# Recognition of a DUF1653 Domain-Containing Protein by a Designed Nanobody

The starting design is a nanobody that sits against the C-terminal helices and loops of a DUF1653 domain-containing protein, using its framework as well as its three binding loops (CDRs). All structures and binding effects described here come from computation rather than experiment.

Target: MNDKITLGKYRHYKGNEYYVEDVARHSEDLSYLVVYRCLYGEFGLWVRPLEMFLEDVTIDGVVQPRFAYQGPLTSADIDAMPEAVRAKVLANQ

Starting design: QVQLQESGGGLVQAGGSLRLSCAASGNISSDDYMGWYRQAPGKEREFVAAIGGSGSTYYADSVKGRFTISRDNAKNTVYLQMNSLKPEDTAVYYCASTLTRYWGQGTQVTVSS

Predicted structure:
Amino acid sequence: MNDKITLGKYRHYKGNEYYVEDVARHSEDLSYLVVYRCLYGEFGLWVRPLEMFLEDVTIDGVVQPRFAYQGPLTSADIDAMPEAVRAKVLANQ
Amino acid sequence: QVQLQESGGGLVQAGGSLRLSCAASGNISSDDYMGWYRQAPGKEREFVAAIGGSGSTYYADSVKGRFTISRDNAKNTVYLQMNSLKPEDTAVYYCASTLTRYWGQGTQVTVSS
């Protein structure tokens, strides 16, 4: 289940990018949650159910991933982070 | 597939200097962040320094002004120049391809008082 998600950069079908940092387990129902960070705005940290993160969506008749894997973070991604966020990302490697 | 090999560790007196090297074999992107981390016995691994493909550098506060990270992309090698060494710098130092999460085996640095 959590082995089915590659940590790294993803693009949401609306165009924004996110960093999937980890997968956590919901303590009440034991479901898996994707832990991911916005690569824009305030770089906020969010969670979403694993199956919803991995699902396809249909937009104007076209089936596509809700979040499409793009590879690991790049140097440009790191350089664009606020200092506090960058420090956490670099330290947690 | 990437392999990282650290060298240059050893025993040095406080106030001394060492230069660590990290040679990469395999295909590392020049855009990747390369970093140095260290782990002292009984402590968690901690960030020391990182260098990006553009030459951007970042340092932990505890080493800022004393340590300098650099890279030679033609040789696929990253360096850590460590000056004004303190006993607190004693640790196993690991090289990492930070964003793709490849790790070296580590090199011991011991700073005697």

Numbering is sequential along each chain and follows no antibody scheme. The binder's CDR1 and CDR2 meet the short target helix bearing Ser75, Ile78 and Asp79, while CDR3 lies along the target loop from Pro72 to Thr74 and reaches the terminal Gln93. Framework residues Tyr37 and Phe47 cover target Leu90. Each mutant is compared with the baseline, the best design so far, and all changes are in the binder.

## 1. Positions 31 and 98

Changing aspartate 31 to proline and threonine 98 to arginine is predicted to be deleterious. In the baseline, the Asp31 backbone hydrogen-bonds to target Ser75, and Thr98 rests against target Gln93. The mutant cannot be placed reliably on the target. Proline restricts the backbone and may distort CDR1, but its effect is not isolated.

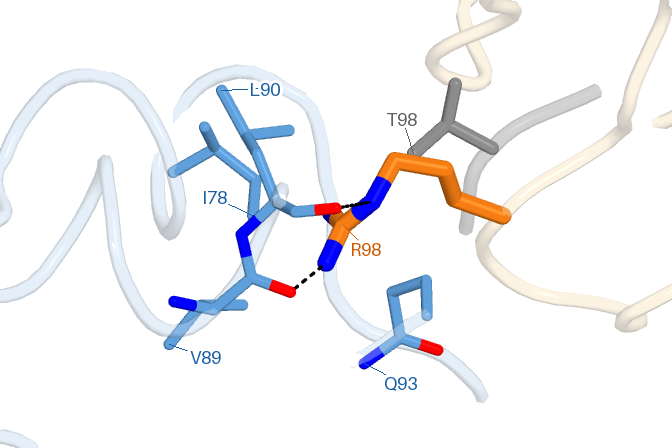
Threonine 98 to arginine near target Leu90 and Gln93, with the old side chain gray, the new one orange and target residues blue. The close-ups each come from a single predicted structure, whose polar contacts are dashed; some don't hold up in repeat predictions, and the text doesn't count them.

## 2. Positions 33 and 53

Tyrosine 33 to lysine, with glycine 53 to proline, is predicted to be deleterious. Tyr33 lies against target Ser75 and Ile78 and hydrogen-bonds to Asp79, while the Gly53 backbone bonds to target Ser75. No dependable binding geometry emerges. A charged lysine may suit the nonpolar isoleucine poorly, or proline may strain CDR2.

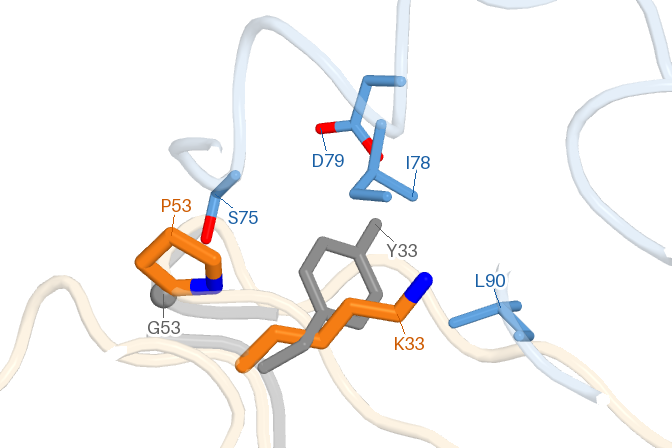
Tyrosine 33 to lysine and glycine 53 to proline, overlaid on the baseline pose beside target Ser75, Ile78 and Asp79.

## 3. Positions 52 and 98

The prediction for glycine 52 to leucine with threonine 98 to arginine is neutral, and the baseline stands. Where Gly52 only grazes target Ser75, leucine reaches Ile78 and Asp79. Position 98 shifts from target Gln93 to Pro72. Losses elsewhere, including the hydrogen bond from Tyr33 to target Asp79, may offset the added packing.

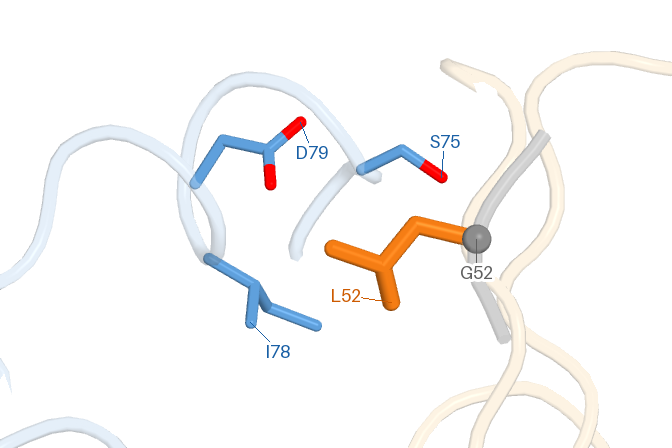
Glycine 52 to leucine beside target Ser75, Ile78 and Asp79.

## 4. Positions 33 and 98

A mutant combining tyrosine 33 to alanine and threonine 98 to serine is predicted to be deleterious. Its placement is uncertain, but both side chains shrink, plausibly leaving less surface to meet target Ile78 and Gln93.

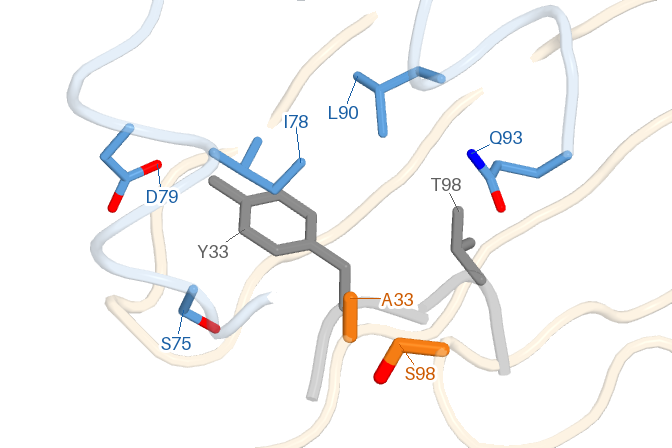
Tyrosine 33 to alanine and threonine 98 to serine, overlaid on the baseline pose near target Ile78 and Gln93.

## 5. Positions 98 and 101

Together, threonine 98 to serine and arginine 101 to tryptophan are predicted to be deleterious. Baseline Arg101 hydrogen-bonds to target Tyr19 and Gln93, whereas the mutant's contacts cannot be assigned with confidence. The bulky indole, the loss of threonine's methyl group, or both could be responsible.

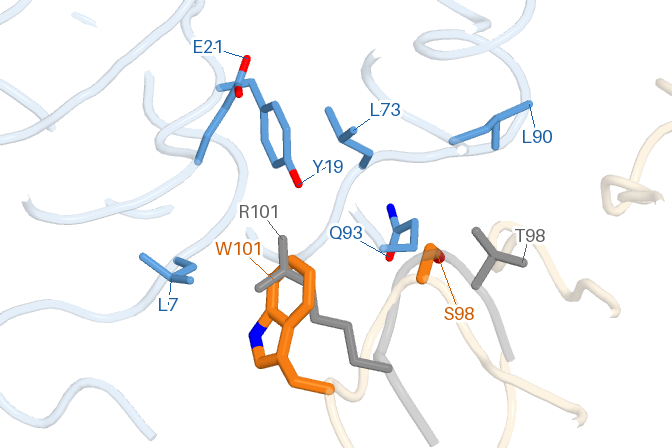
Arginine 101 to tryptophan and threonine 98 to serine, with target Tyr19, Glu21 and Gln93.

## 6. Positions 33 and 99

Changing tyrosine 33 to leucine and leucine 99 to phenylalanine is predicted to be strongly beneficial, and this mutant becomes the baseline. Leu33 keeps the packing against target Ser75 and Ile78 but gives up the hydrogen bond to Asp79. Phe99 stays on target Leu73 and Thr74 and trades Ile78 for Gln93.

Nearby, binder Tyr58 gains contact with target Ile78, and binder Asp31 with target Thr74. Hydrogen bonds from Gly53 to target Ser75 and from Arg101 to target Tyr19 disappear. Better nonpolar fit seems to outweigh the lost bonds, although neither change can be credited alone.

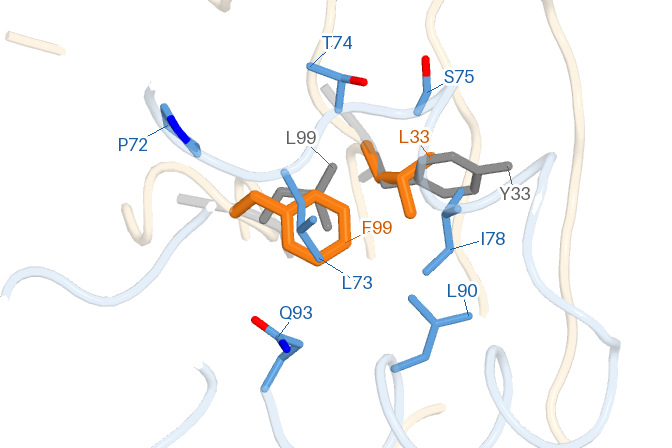
Leucine 99 to phenylalanine and tyrosine 33 to leucine, with target Leu73, Ser75, Ile78 and Gln93.

## 7. Positions 58 and 99

Tyrosine 58 to phenylalanine, paired with phenylalanine 99 to tyrosine, is predicted to be strongly deleterious. The first change removes the hydroxyl that bonds to target Asp79. The second adds one to a ring lying against target Leu73, where it may lack a polar partner. With no reliable complex to inspect, either explanation remains possible.

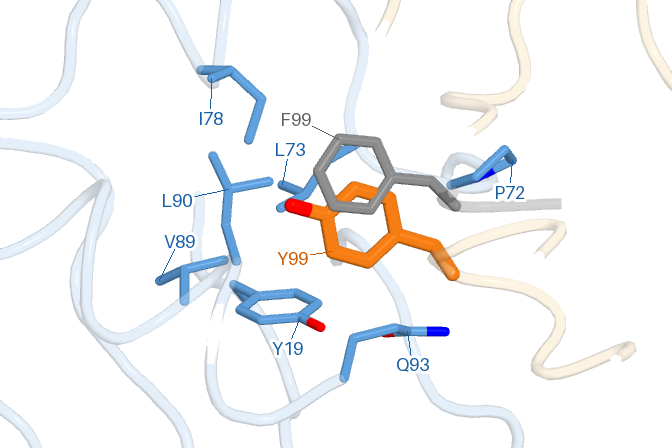
Phenylalanine 99 to tyrosine among target Leu73, Ile78, Val89 and Gln93.

## 8. Positions 98 and 101

For threonine 98 to aspartate with arginine 101 to histidine, the predicted effect is strongly deleterious. Both original residues contact target Gln93, and the mutant finds no well-defined position. One possibility is that an aspartate is repelled by the carboxylate at the end of the target chain.

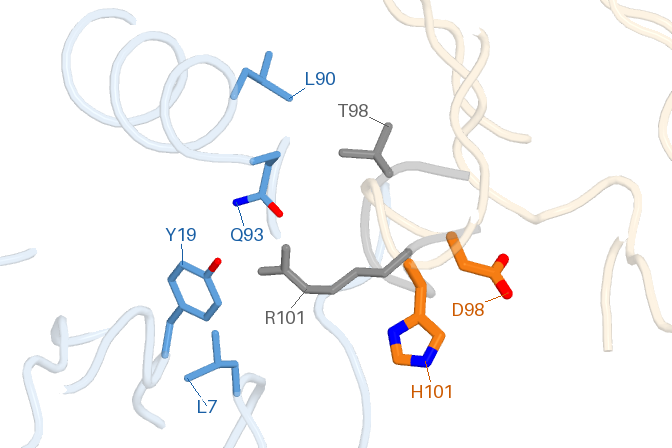
Threonine 98 to aspartate and arginine 101 to histidine, overlaid on the baseline pose near target Tyr19 and Gln93.

## 9. Positions 56 and 98

Changing serine 56 to arginine and threonine 98 to glycine is predicted to be deleterious. Arg56 lies against target Asp79, which serine only brushes, but also approaches the like-charged target Arg86. Gly98 loses threonine's contact with target Gln93, and binder Arg45 and Phe99 let go of that residue too. This loosening may explain the result, despite new Phe99 contacts with target Val89 and Leu90.

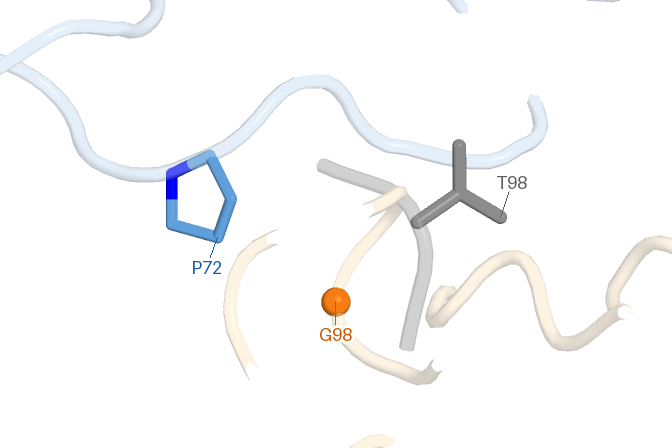
Threonine 98 to glycine near target Pro72, with the baseline binder overlaid on the mutant's pose.

## 10. Positions 54 and 58

Serine 54 to histidine and tyrosine 58 to tryptophan are jointly predicted to be deleterious. Ser54 skims target Asp79, and histidine makes no lasting contact. Trp58 still covers target Ile78, Arg86 and Leu90 but lacks the hydrogen bond to Asp79, while binder Leu33 loses target Ile78. The larger ring apparently does not make up for these losses.

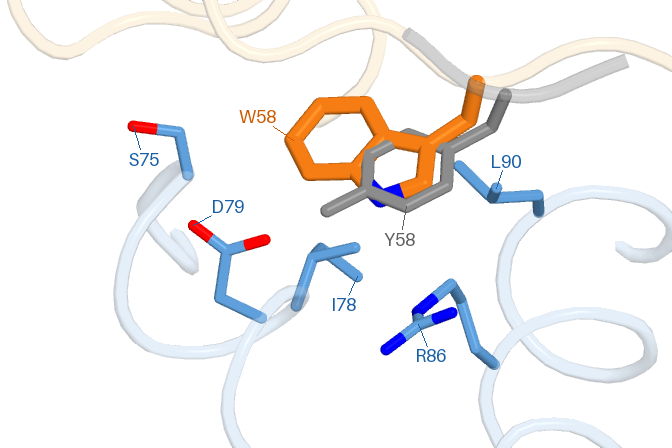
Tyrosine 58 to tryptophan beside target Ile78, Asp79, Arg86 and Leu90.

## 11. Positions 54 and 56

Serine 54 to methionine with serine 56 to histidine is predicted to be neutral, so neither is kept. Both serines are marginal neighbors of target Asp79. Met54 finds no steady partner, whereas His56 touches and hydrogen-bonds to that aspartate. The gain may be balanced by binder Tyr58 losing contact with target Leu90.

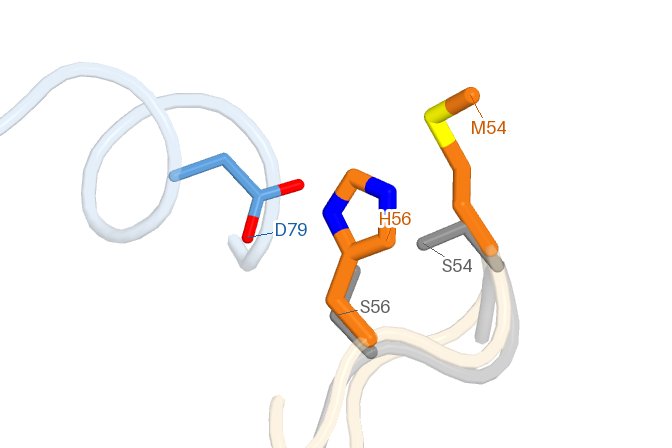
Serine 56 to histidine and serine 54 to methionine near target Asp79.

## 12. Positions 33 and 100

Returning leucine 33 to tyrosine while changing threonine 100 to proline is predicted to be strongly deleterious. In the baseline, Leu33 meets target Ser75 and Ile78, and Thr100 meets target Pro72. The mutant's arrangement is unresolved. The reversal may undo part of mutant 6's benefit, and proline may also bend CDR3 next to Phe99.

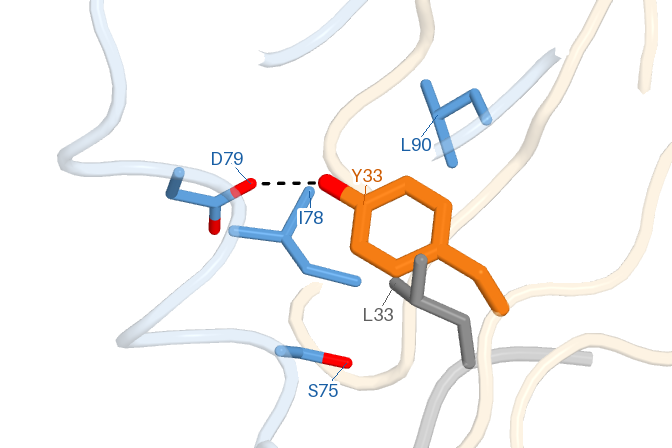
Leucine 33 to tyrosine with target Ser75, Ile78 and Asp79.

## 13. Positions 31 and 52

The combination of aspartate 31 to asparagine and glycine 52 to aspartate is predicted to be strongly deleterious. No trustworthy complex results. Asparagine could in principle keep the backbone bond to target Ser75. Since leucine fits at position 52 in mutant 3, a negative charge near target Asp79 is a likelier problem than size.

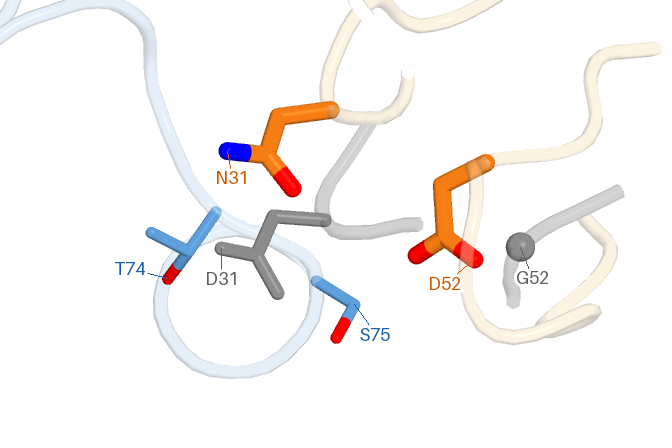
Aspartate 31 to asparagine and glycine 52 to aspartate beside target Thr74 and Ser75.

## 14. Positions 54 and 98

Serine 54 to asparagine, together with threonine 98 to serine, is predicted to be strongly deleterious. The mutant cannot be positioned with confidence, and the modest baseline contacts, with target Asp79 and Gln93 respectively, do not explain so large an effect. Ser98 also appears in mutants 4 and 5, which casts suspicion on it without isolating it.

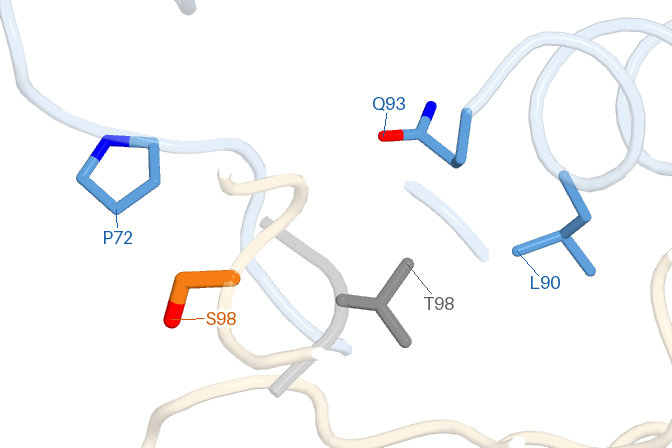
Threonine 98 to serine near target Pro72, Leu90 and Gln93.

## 15. Positions 31 and 99

Changing aspartate 31 to serine and phenylalanine 99 to leucine is predicted to be neutral, leaving the baseline in place. Ser31 preserves the contact with target Thr74 and the backbone pairing with Ser75. Leu99 holds target Leu73 and Thr74 and exchanges Gln93 for Ile78. This hints that Leu33 matters more than Phe99 in mutant 6, unless Ser31 is compensating here.

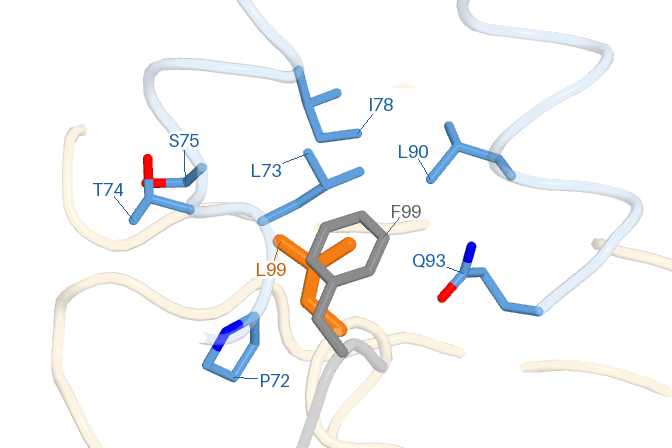
Phenylalanine 99 to leucine among target Leu73, Thr74, Ile78 and Gln93.

## 16. Positions 56 and 101

Serine 56 to arginine with arginine 101 to glycine is predicted to be beneficial, and both changes enter the baseline. Arg56 settles against target Asp79, where its positive charge should be welcome. Gly101 gives up the hydrogen bond to target Gln93. Binder Phe99 gains target Val89 and loses Thr74, while binder Tyr58 leaves target Ile78 and Leu90.

Arg56 also occurs in the deleterious mutant 9, where it approaches target Arg86 and binder Thr98 is replaced. Its value may depend on context, or the benefit may come from position 101.

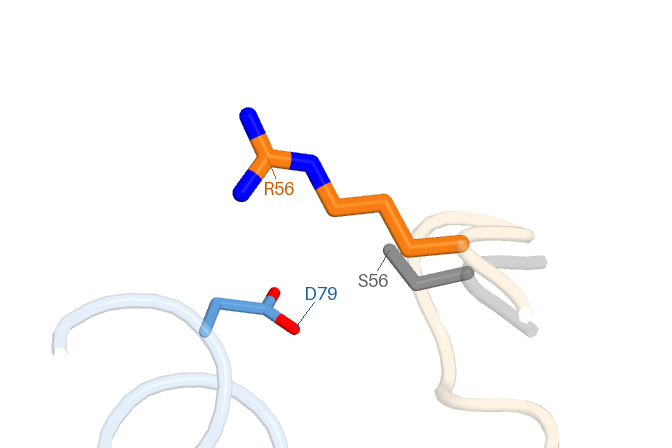
Serine 56 to arginine beside target Asp79.

## 17. Positions 52 and 99

The prediction for glycine 52 to glutamate with phenylalanine 99 to glutamine is strongly deleterious. Baseline Phe99 now lies among target Leu73, Ile78, Val89 and Gln93, a largely nonpolar setting that should suit an amide poorly. Glu52 would again put an acid near target Asp79. Both readings are tentative, because the mutant has no clear binding mode.

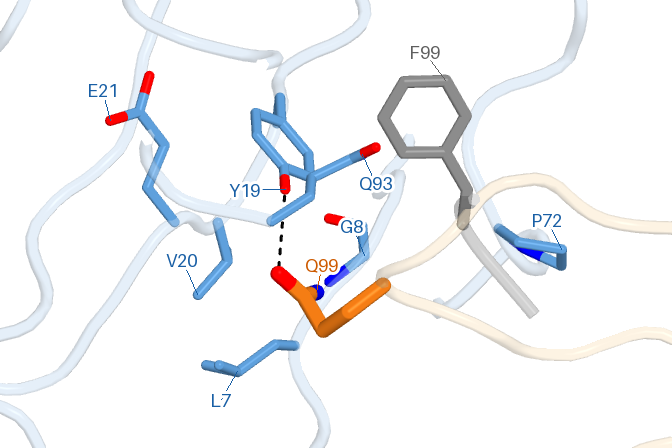
Phenylalanine 99 to glutamine, with target Tyr19, Pro72 and Gln93.

## 18. Positions 32 and 58

Aspartate 32 to threonine and tyrosine 58 to histidine are together predicted to be deleterious. Position 32 loses a faint contact with target Ser75. His58 keeps the hydrogen bond to target Asp79 and the contact with Arg86, and adds Ile78. Binder Arg56 even forms a salt bridge with target Asp79. Although binder Leu33 loses target Ile78, as in mutant 10, the contacts do not clearly explain the outcome.

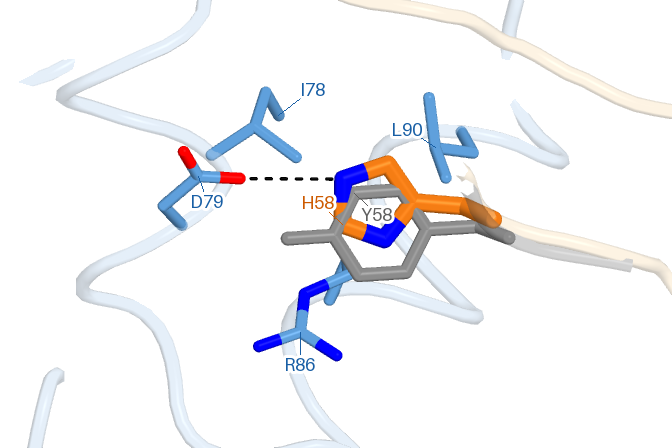
Tyrosine 58 to histidine beside target Ile78, Asp79 and Arg86.

## What the target asks of a binder

The best design overall is mutant 16, which carries Leu33, Arg56, Phe99 and Gly101. It has a confidently modelled interface and is predicted to bind far better than the start.

Final design: QVQLQESGGGLVQAGGSLRLSCAASGNISSDDLMGWYRQAPGKEREFVAAIGGSGRTYYADSVKGRFTISRDNAKNTVYLQMNSLKPEDTAVYYCASTFTGYWGQGTQVTVSS

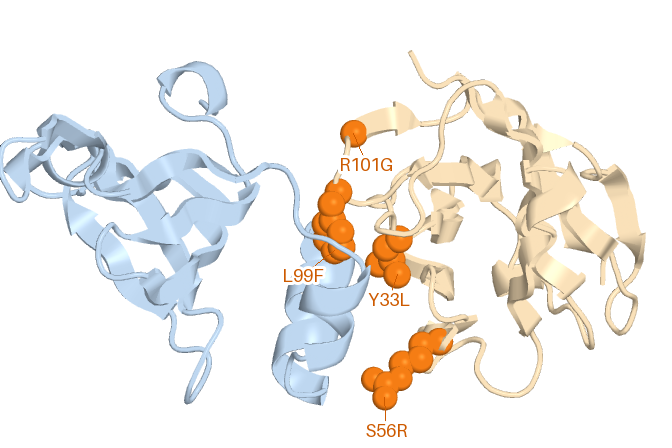
The final complex, with the target pale blue, the binder pale orange and the side chains that differ from the start as orange spheres.

The predictions favor a nonpolar center, with leucine at binder position 33 against target Ile78, and phenylalanine or leucine at 99 against target Leu73. Around it, they favor Tyr58 hydrogen-bonding to target Asp79, Thr98 against target Gln93, and Arg56 beside target Asp79 when paired with Gly101. Position 31 holds target Ser75 through its backbone and appears to accept aspartate or serine. The unchanged framework residues Tyr37, Arg45, Phe47 and Trp103 complete the interface around target Leu90 and Gln93.

The predictions disfavor mutants with acids at binder position 52, polar groups at 99, replacements for Tyr58, serine, glycine or aspartate at 98, lysine or alanine at 33, or proline at 31, 53 or 100. Because every change comes with a partner, these patterns remain inferences. Across them, preserving the central packing appears to matter more than adding polar contacts.